Q: The target is a DUF4031 domain-containing protein from Actinomycetes, possibly just one domain of it: MTVYVDDMRRRANLTGRPARWSHLMADGPYAHDQLMQAALDLGLRPEWIQHEGTHREHFDVTETVRQCAIAAGIAEPISYPRQTGELLARKRITHLDTQETR

The starting design is a 77-residue minibinder: NPDYGFSREEIEEVIRRVRRVLRSGLDSKSLRRIRDILREMLEEILDPSSSPEEKAEAMADAQLALRAWDRIVRNSQ

The two are predicted to dock like this:
């Protein structure tokens, strides 16, 4: 499993009403495609992706979307901020290596 | 008469599908979680005090949870 969803559950009003938001991310050599597939399986629109093409690319997901992703086996839960930070650090190193070998 | 971006037929279909899930005897940890989500979304959809925006979000979330339900059931065959 290379798709993850954290448990930040930060209160924010991104859509005009309060919700609790977390990050949906992927790692590994196919991270972008796997993230996009997970997002489509969850009914997210592709244009909602944040920081596309960088090691930070992710979707912001509501608590309902987070729970559905976990229940359906689409994403594995990780802890915010520690595991999220570890994932981003790993992805940053892999992203730089990929840029160099192109 | 709230028009929150869904047709009457769409709303009625989601309500029908959610009620079918809520009556289902299927039981697992994942299915119980989805059922709880769907119960909350149905309550929001049917609550006359909910804003059109709240109803629209509940509709979208219910459709997501219904797809998750179908995926879990399909994968358990």

How does it sit on the target?

A: The predictions give it no reliable placement. All structures and binding effects here are computed, so experiments might tell a different story. Each step is compared with the reference, meaning the best design so far.

Q: What does A68L, in the binder's third helix, do?

A: Without a settled starting pose, A68 has no contacts to describe. The mutation is predicted to boost binding greatly, and this design becomes the reference. The new leucine rests against target C68 and A72. These small helical residues probably leave a shallow hydrophobic surface that leucine can reach and alanine cannot.

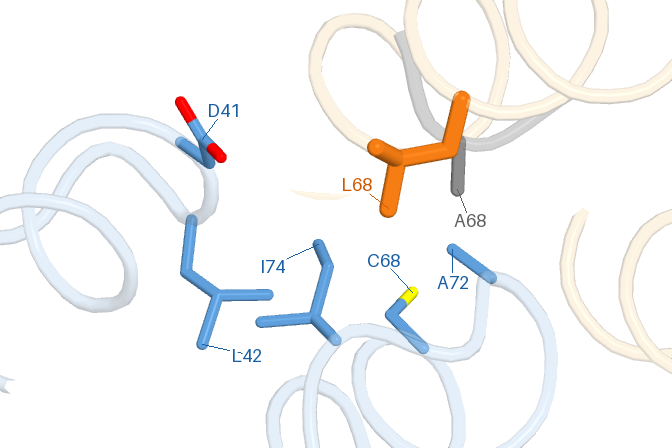
A68L, with the old side chain gray, the new one orange, and target D41, L42, C68, A72 and I74 blue. Each close-up shows one of several predicted models, with close polar atoms joined by dashes; the text follows the consensus of the predictions, so the two can differ.

Q: Binder E53, in the same helix, just grazes target R17. What about E53Y?

A: It is predicted to diminish binding sharply, leaving no dependable pose, so E53 stays. Losing a negative charge near the arginine may matter, though so faint a contact hardly explains the size of the effect.

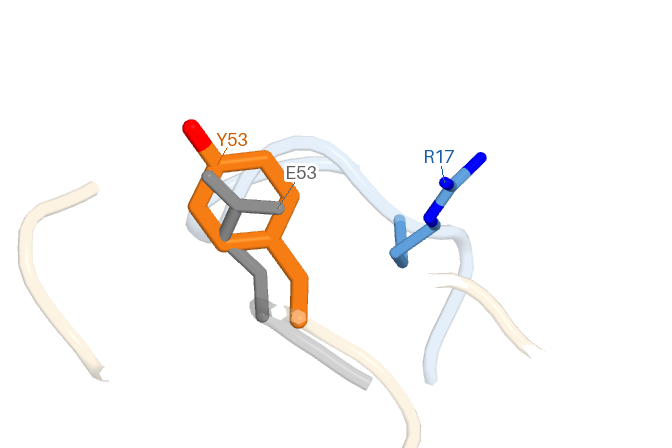
E53Y beside target R17.

Q: In the binder's second helix, S30 hydrogen-bonds to the backbone of target A71. How does S30Y fare?

A: Tyrosine is predicted to diminish binding greatly, and the placement becomes uncertain. It keeps a hydroxyl, but at the end of a large ring, probably too far out to replace serine's short-range bond.

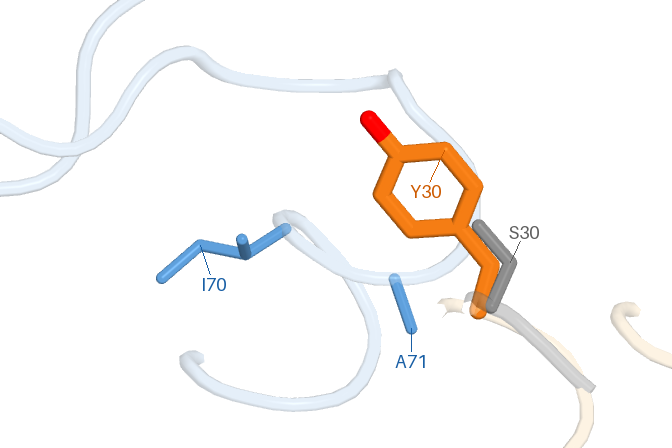
S30Y overlaid on the reference pose, near target I70 and A71.

Q: Further along that helix, I37 lies against target Q67 and C68. What follows from I37F?

A: Predicted binding diminishes steeply, with no clear docking arrangement. Both side chains are hydrophobic, so the rigid ring's size or shape is the likelier problem.

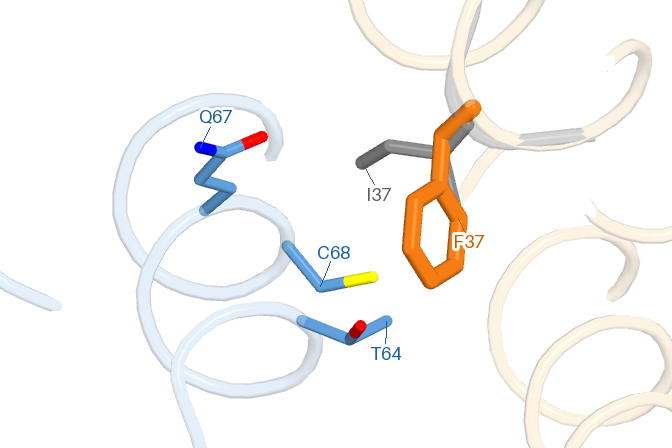
I37F on the reference pose, with target T64, Q67 and C68.

Q: Binder R67, in the third helix, lightly brushes target D41, L42 and G43. What does R67I do?

A: This step is predicted to diminish binding severely, and the pose is no longer well defined. Isoleucine may be a poor partner for the acidic side chain and polar backbone around target D41.

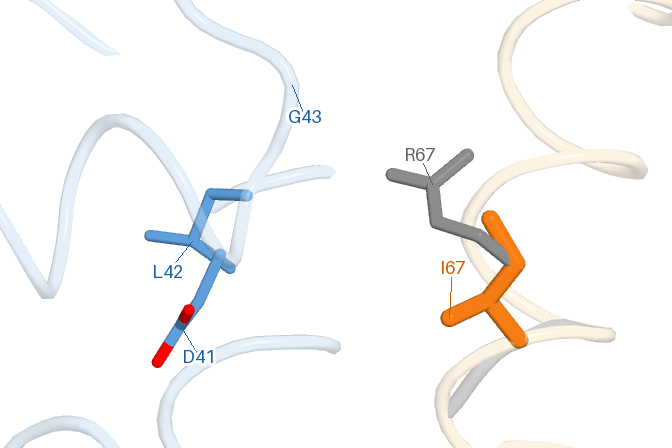
R67I on the reference pose, beside target D41, L42 and G43.

Q: A turn away, binder R71 forms a salt bridge with target D41. And R71V?

A: Valine is predicted to diminish binding greatly, and no convincing complex emerges. Short and uncharged, it cannot replace the salt bridge, which plausibly helps orient the helix.

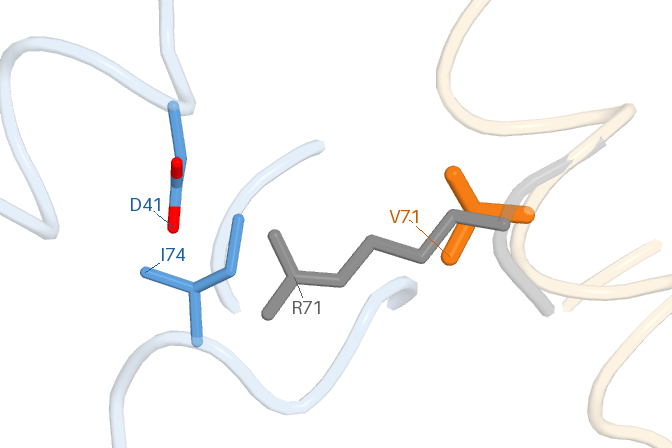
R71V with target D41 and I74.

Q: Binder L64, also in the third helix, nestles against target L42 and C68. How does L64Y compare?

A: Binding is predicted to diminish markedly, without a trustworthy pose. Tyrosine may crowd this hydrophobic spot or bury its hydroxyl without a partner.

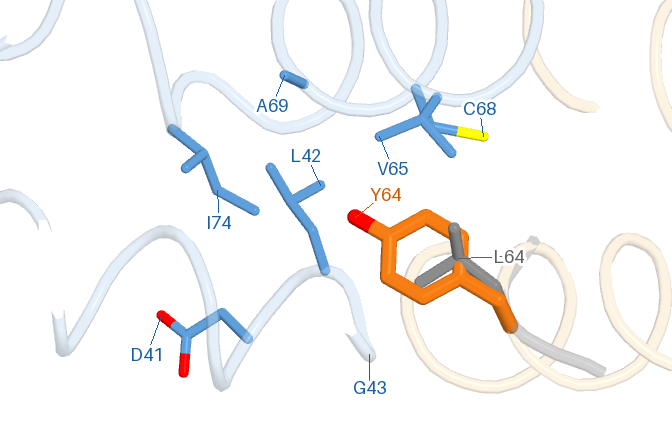
L64Y on the reference pose, among target residues including L42, V65 and C68.

Q: What about S51W, at a binder loop position with no consistent target contact?

A: It is predicted to diminish binding heavily, leaving the placement unresolved. The contacts do not explain this, although a bulky ring could disturb the loop leading into the third helix.

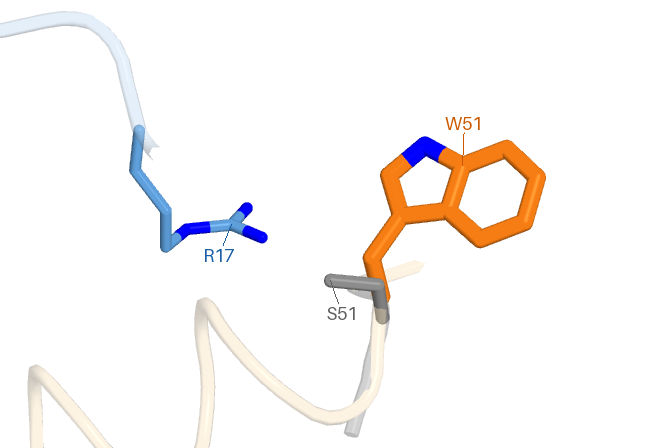
S51W on the reference pose, with target R17.

Q: R71H puts histidine in place of the binder's salt-bridge partner for target D41. What happens?

A: Histidine, too, is predicted to diminish binding greatly, with no settled pose. It is shorter than arginine and mostly uncharged at neutral pH, so, as with valine, reach and charge are probably lacking.

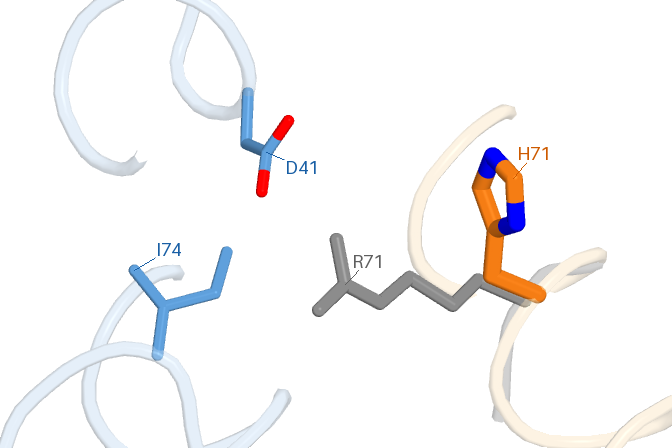
R71H on the reference pose, near target D41 and I74.

Q: And R67S, where the binder's arginine skims target D41, L42 and G43?

A: Serine is predicted to diminish binding sharply, and the docking becomes unreliable. A small polar residue fares poorly just as isoleucine does, suggesting that polarity alone is insufficient.

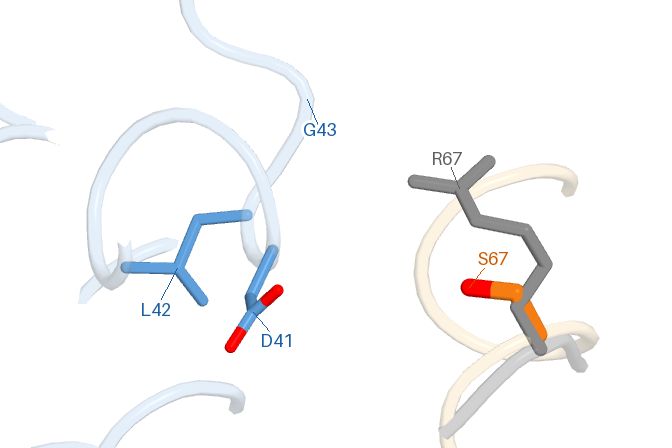
R67S beside target D41, L42 and G43.

Q: Binder A65, in the third helix, makes only glancing contact with target C68. What does A65M bring?

A: The mutation is predicted to diminish binding strongly, and no clear pose remains. There may be too little room for methionine, either against the target or within the binder.

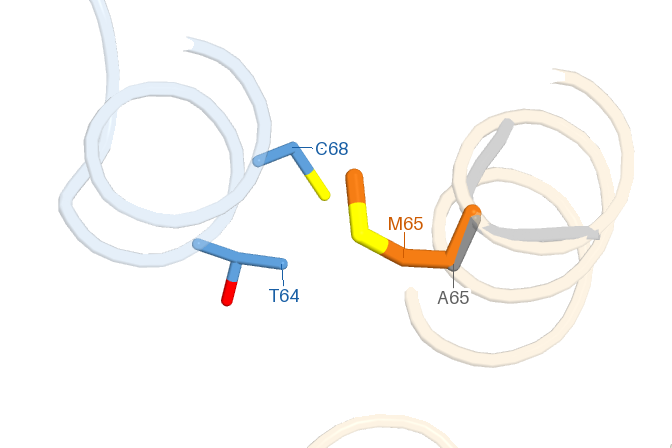
A65M on the reference pose, with target T64 and C68.

Q: How does R67Q do, at the binder's light contact with target D41, L42 and G43?

A: Modelled binding diminishes greatly, again without a firm placement. Glutamine is fairly long and can donate hydrogen bonds, but like isoleucine and serine it lacks arginine's charge and full reach. Either could be what matters.

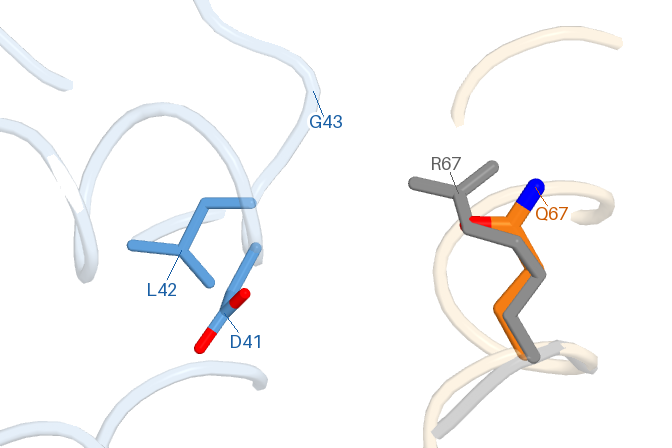
R67Q on the reference pose, near target D41, L42 and G43.

Q: In the second helix, binder R33 leans on target A71. What is the effect of R33K?

A: Lysine is predicted to diminish binding severely, leaving the pose in doubt. The charge is preserved, and the contacts offer no clear explanation. The reference still carries only A68L.

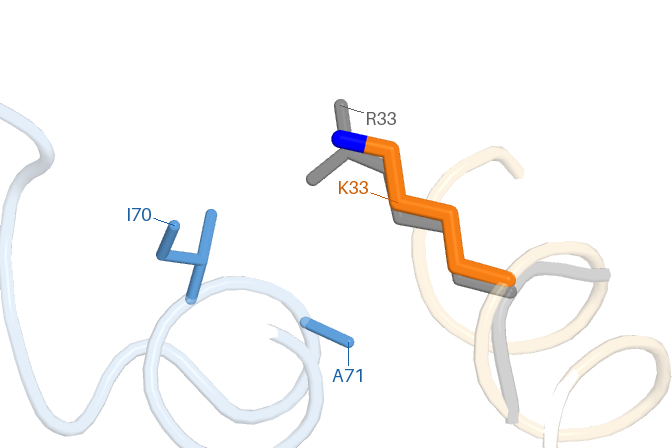
R33K with target I70 and A71.

Q: Its neighbour, binder I34, also touches target A71. What about I34M?

A: This is predicted to boost binding, and it joins A68L in the reference. M34 keeps the contact with target A71 and adds target C68. Its longer, unbranched side chain probably bends onto the same patch that binder L68 covers.

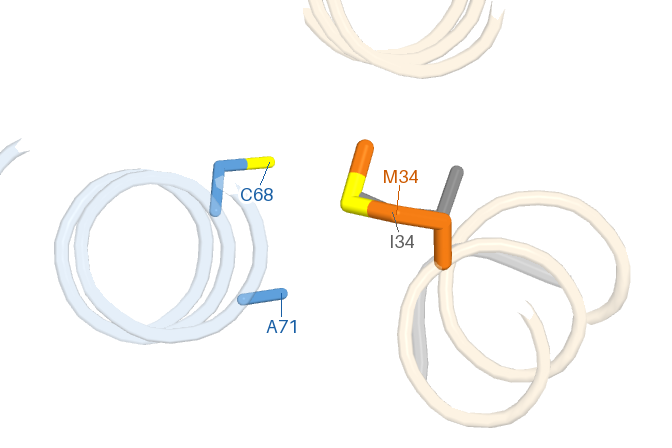
I34M beside target C68 and A71.

Q: What does R33T do to the binder position resting on target A71?

A: Threonine is predicted to boost binding and is carried forward. T33 still touches target A71, and binder S30 now packs there too, while binder I37 loses its contacts with target Q67 and C68. A compact residue may let this end of the helix settle closer, which the long arginine and lysine might both prevent.

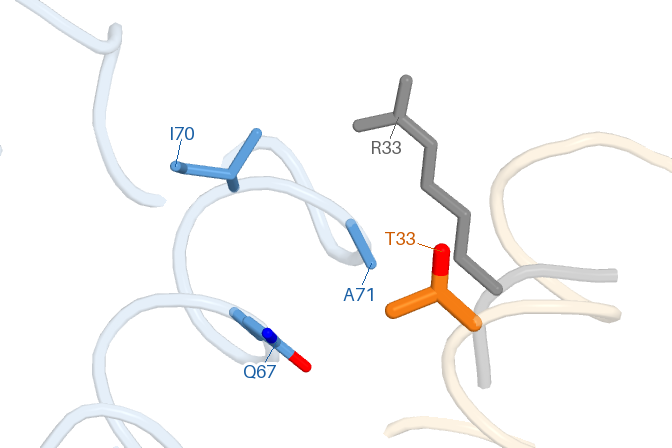
R33T with target Q67, I70 and A71.

Q: Binder L68 now contacts target C68, A72 and I74. How does L68F fare?

A: It is predicted to diminish binding greatly, with no credible pose, so leucine stays. Alongside the alanine result, this suggests a size window: alanine falls short, while phenylalanine is too broad or rigid.

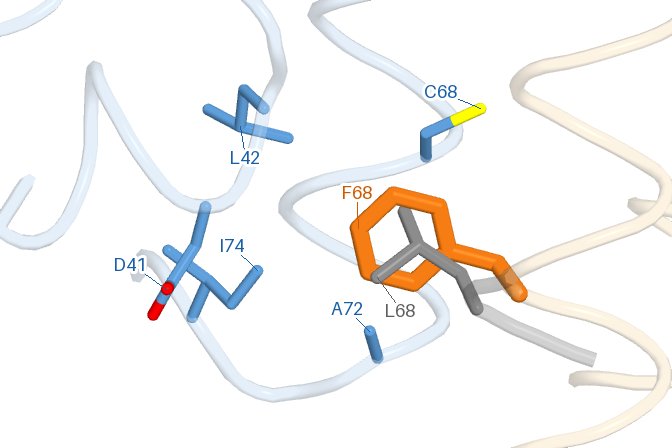
L68F among target D41, L42, C68, A72 and I74.

Q: In the third helix, binder D61 sits against target T64. And D61E?

A: Glutamate is predicted to diminish binding steeply, and the binder loses its defined position. The charge is unchanged, so the extra methylene may push the carboxylate somewhere it fits poorly.

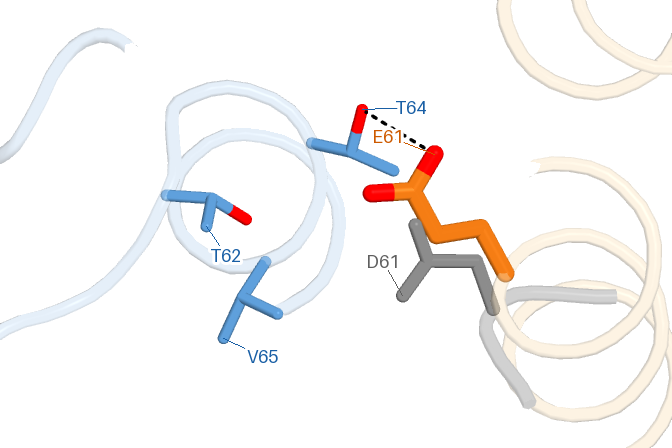
D61E near target T62, T64 and V65.

Q: Binder L64 still lies on target L42 and C68. What does L64Y do in the current reference?

A: Once more it is predicted to diminish binding greatly, with the pose unresolved. The mutations in the second helix apparently do nothing to accommodate tyrosine here.

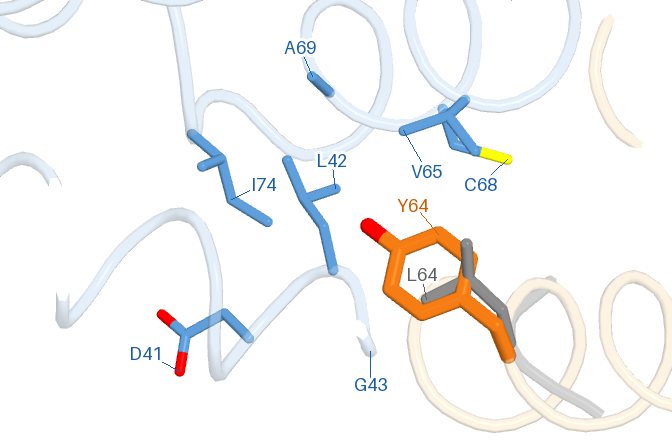
L64Y on the updated reference pose, with target residues including L42, V65 and C68.

Q: Binder M41, in the second helix, has no persistent target contact. What comes of M41K?

A: The step is predicted to boost binding, and the reference takes it on. K41 hydrogen-bonds to target T64 and lies against it, while binder I37 regains contact with target Q67. Lysine's amino group offers a hydrogen-bond donor that methionine's side chain lacks, plausibly securing this end of the helix.

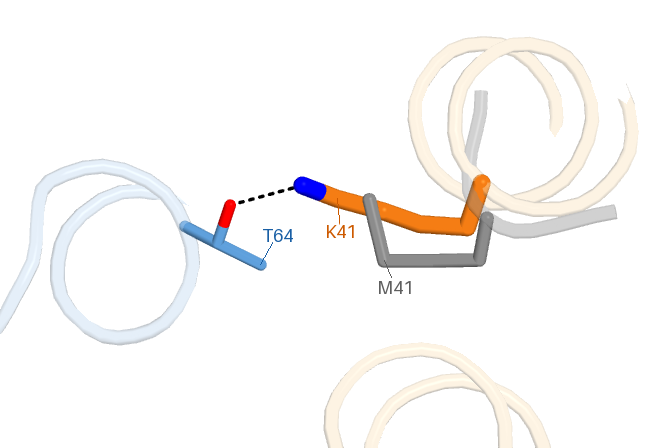
M41K beside target T64.

Q: Which design comes out best overall?

A: A68L+I34M+R33T+M41K, which is predicted to boost binding greatly over the start and has a confidently modelled interface: NPDYGFSREEIEEVIRRVRRVLRSGLDSKSLRTMRDILREKLEEILDPSSSPEEKAEAMADAQLALRLWDRIVRNSQ

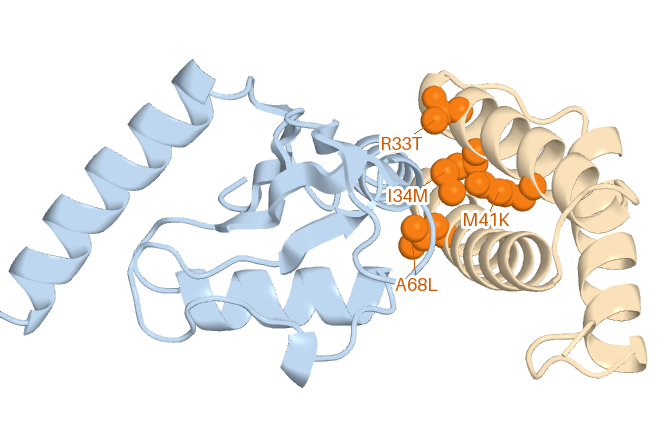
The final complex, with the target pale blue, the binder pale orange and the mutated side chains as orange spheres.

Q: So what does this target want from a binder?

A: The predictions favor two helices covering the hydrophobic patch at target L42, C68, A71 and A72 with medium-sized, nonaromatic side chains. On the binder, that means leucine at 64 and 68 and methionine at 34, supported by I72, with I37 against target Q67. Compact binder residues, S30 and T33, suit the approach to target A71.

Around that patch, they favor specific polar partners. Binder R71 forms a salt bridge with target D41, and binder R67 hydrogen-bonds to that residue's backbone. Binder K41 and D61 meet target T64, and binder E57 pairs with target R17, although no step tests E57 or I72.

The predictions argue against aromatic rings at binder positions 30, 37, 51, 53, 64 and 68, against replacing R67 or R71, and against lengthening D61 or A65. Even a conservative swap such as R33K can be costly, so keeping the charge is no guarantee of keeping the predicted fit.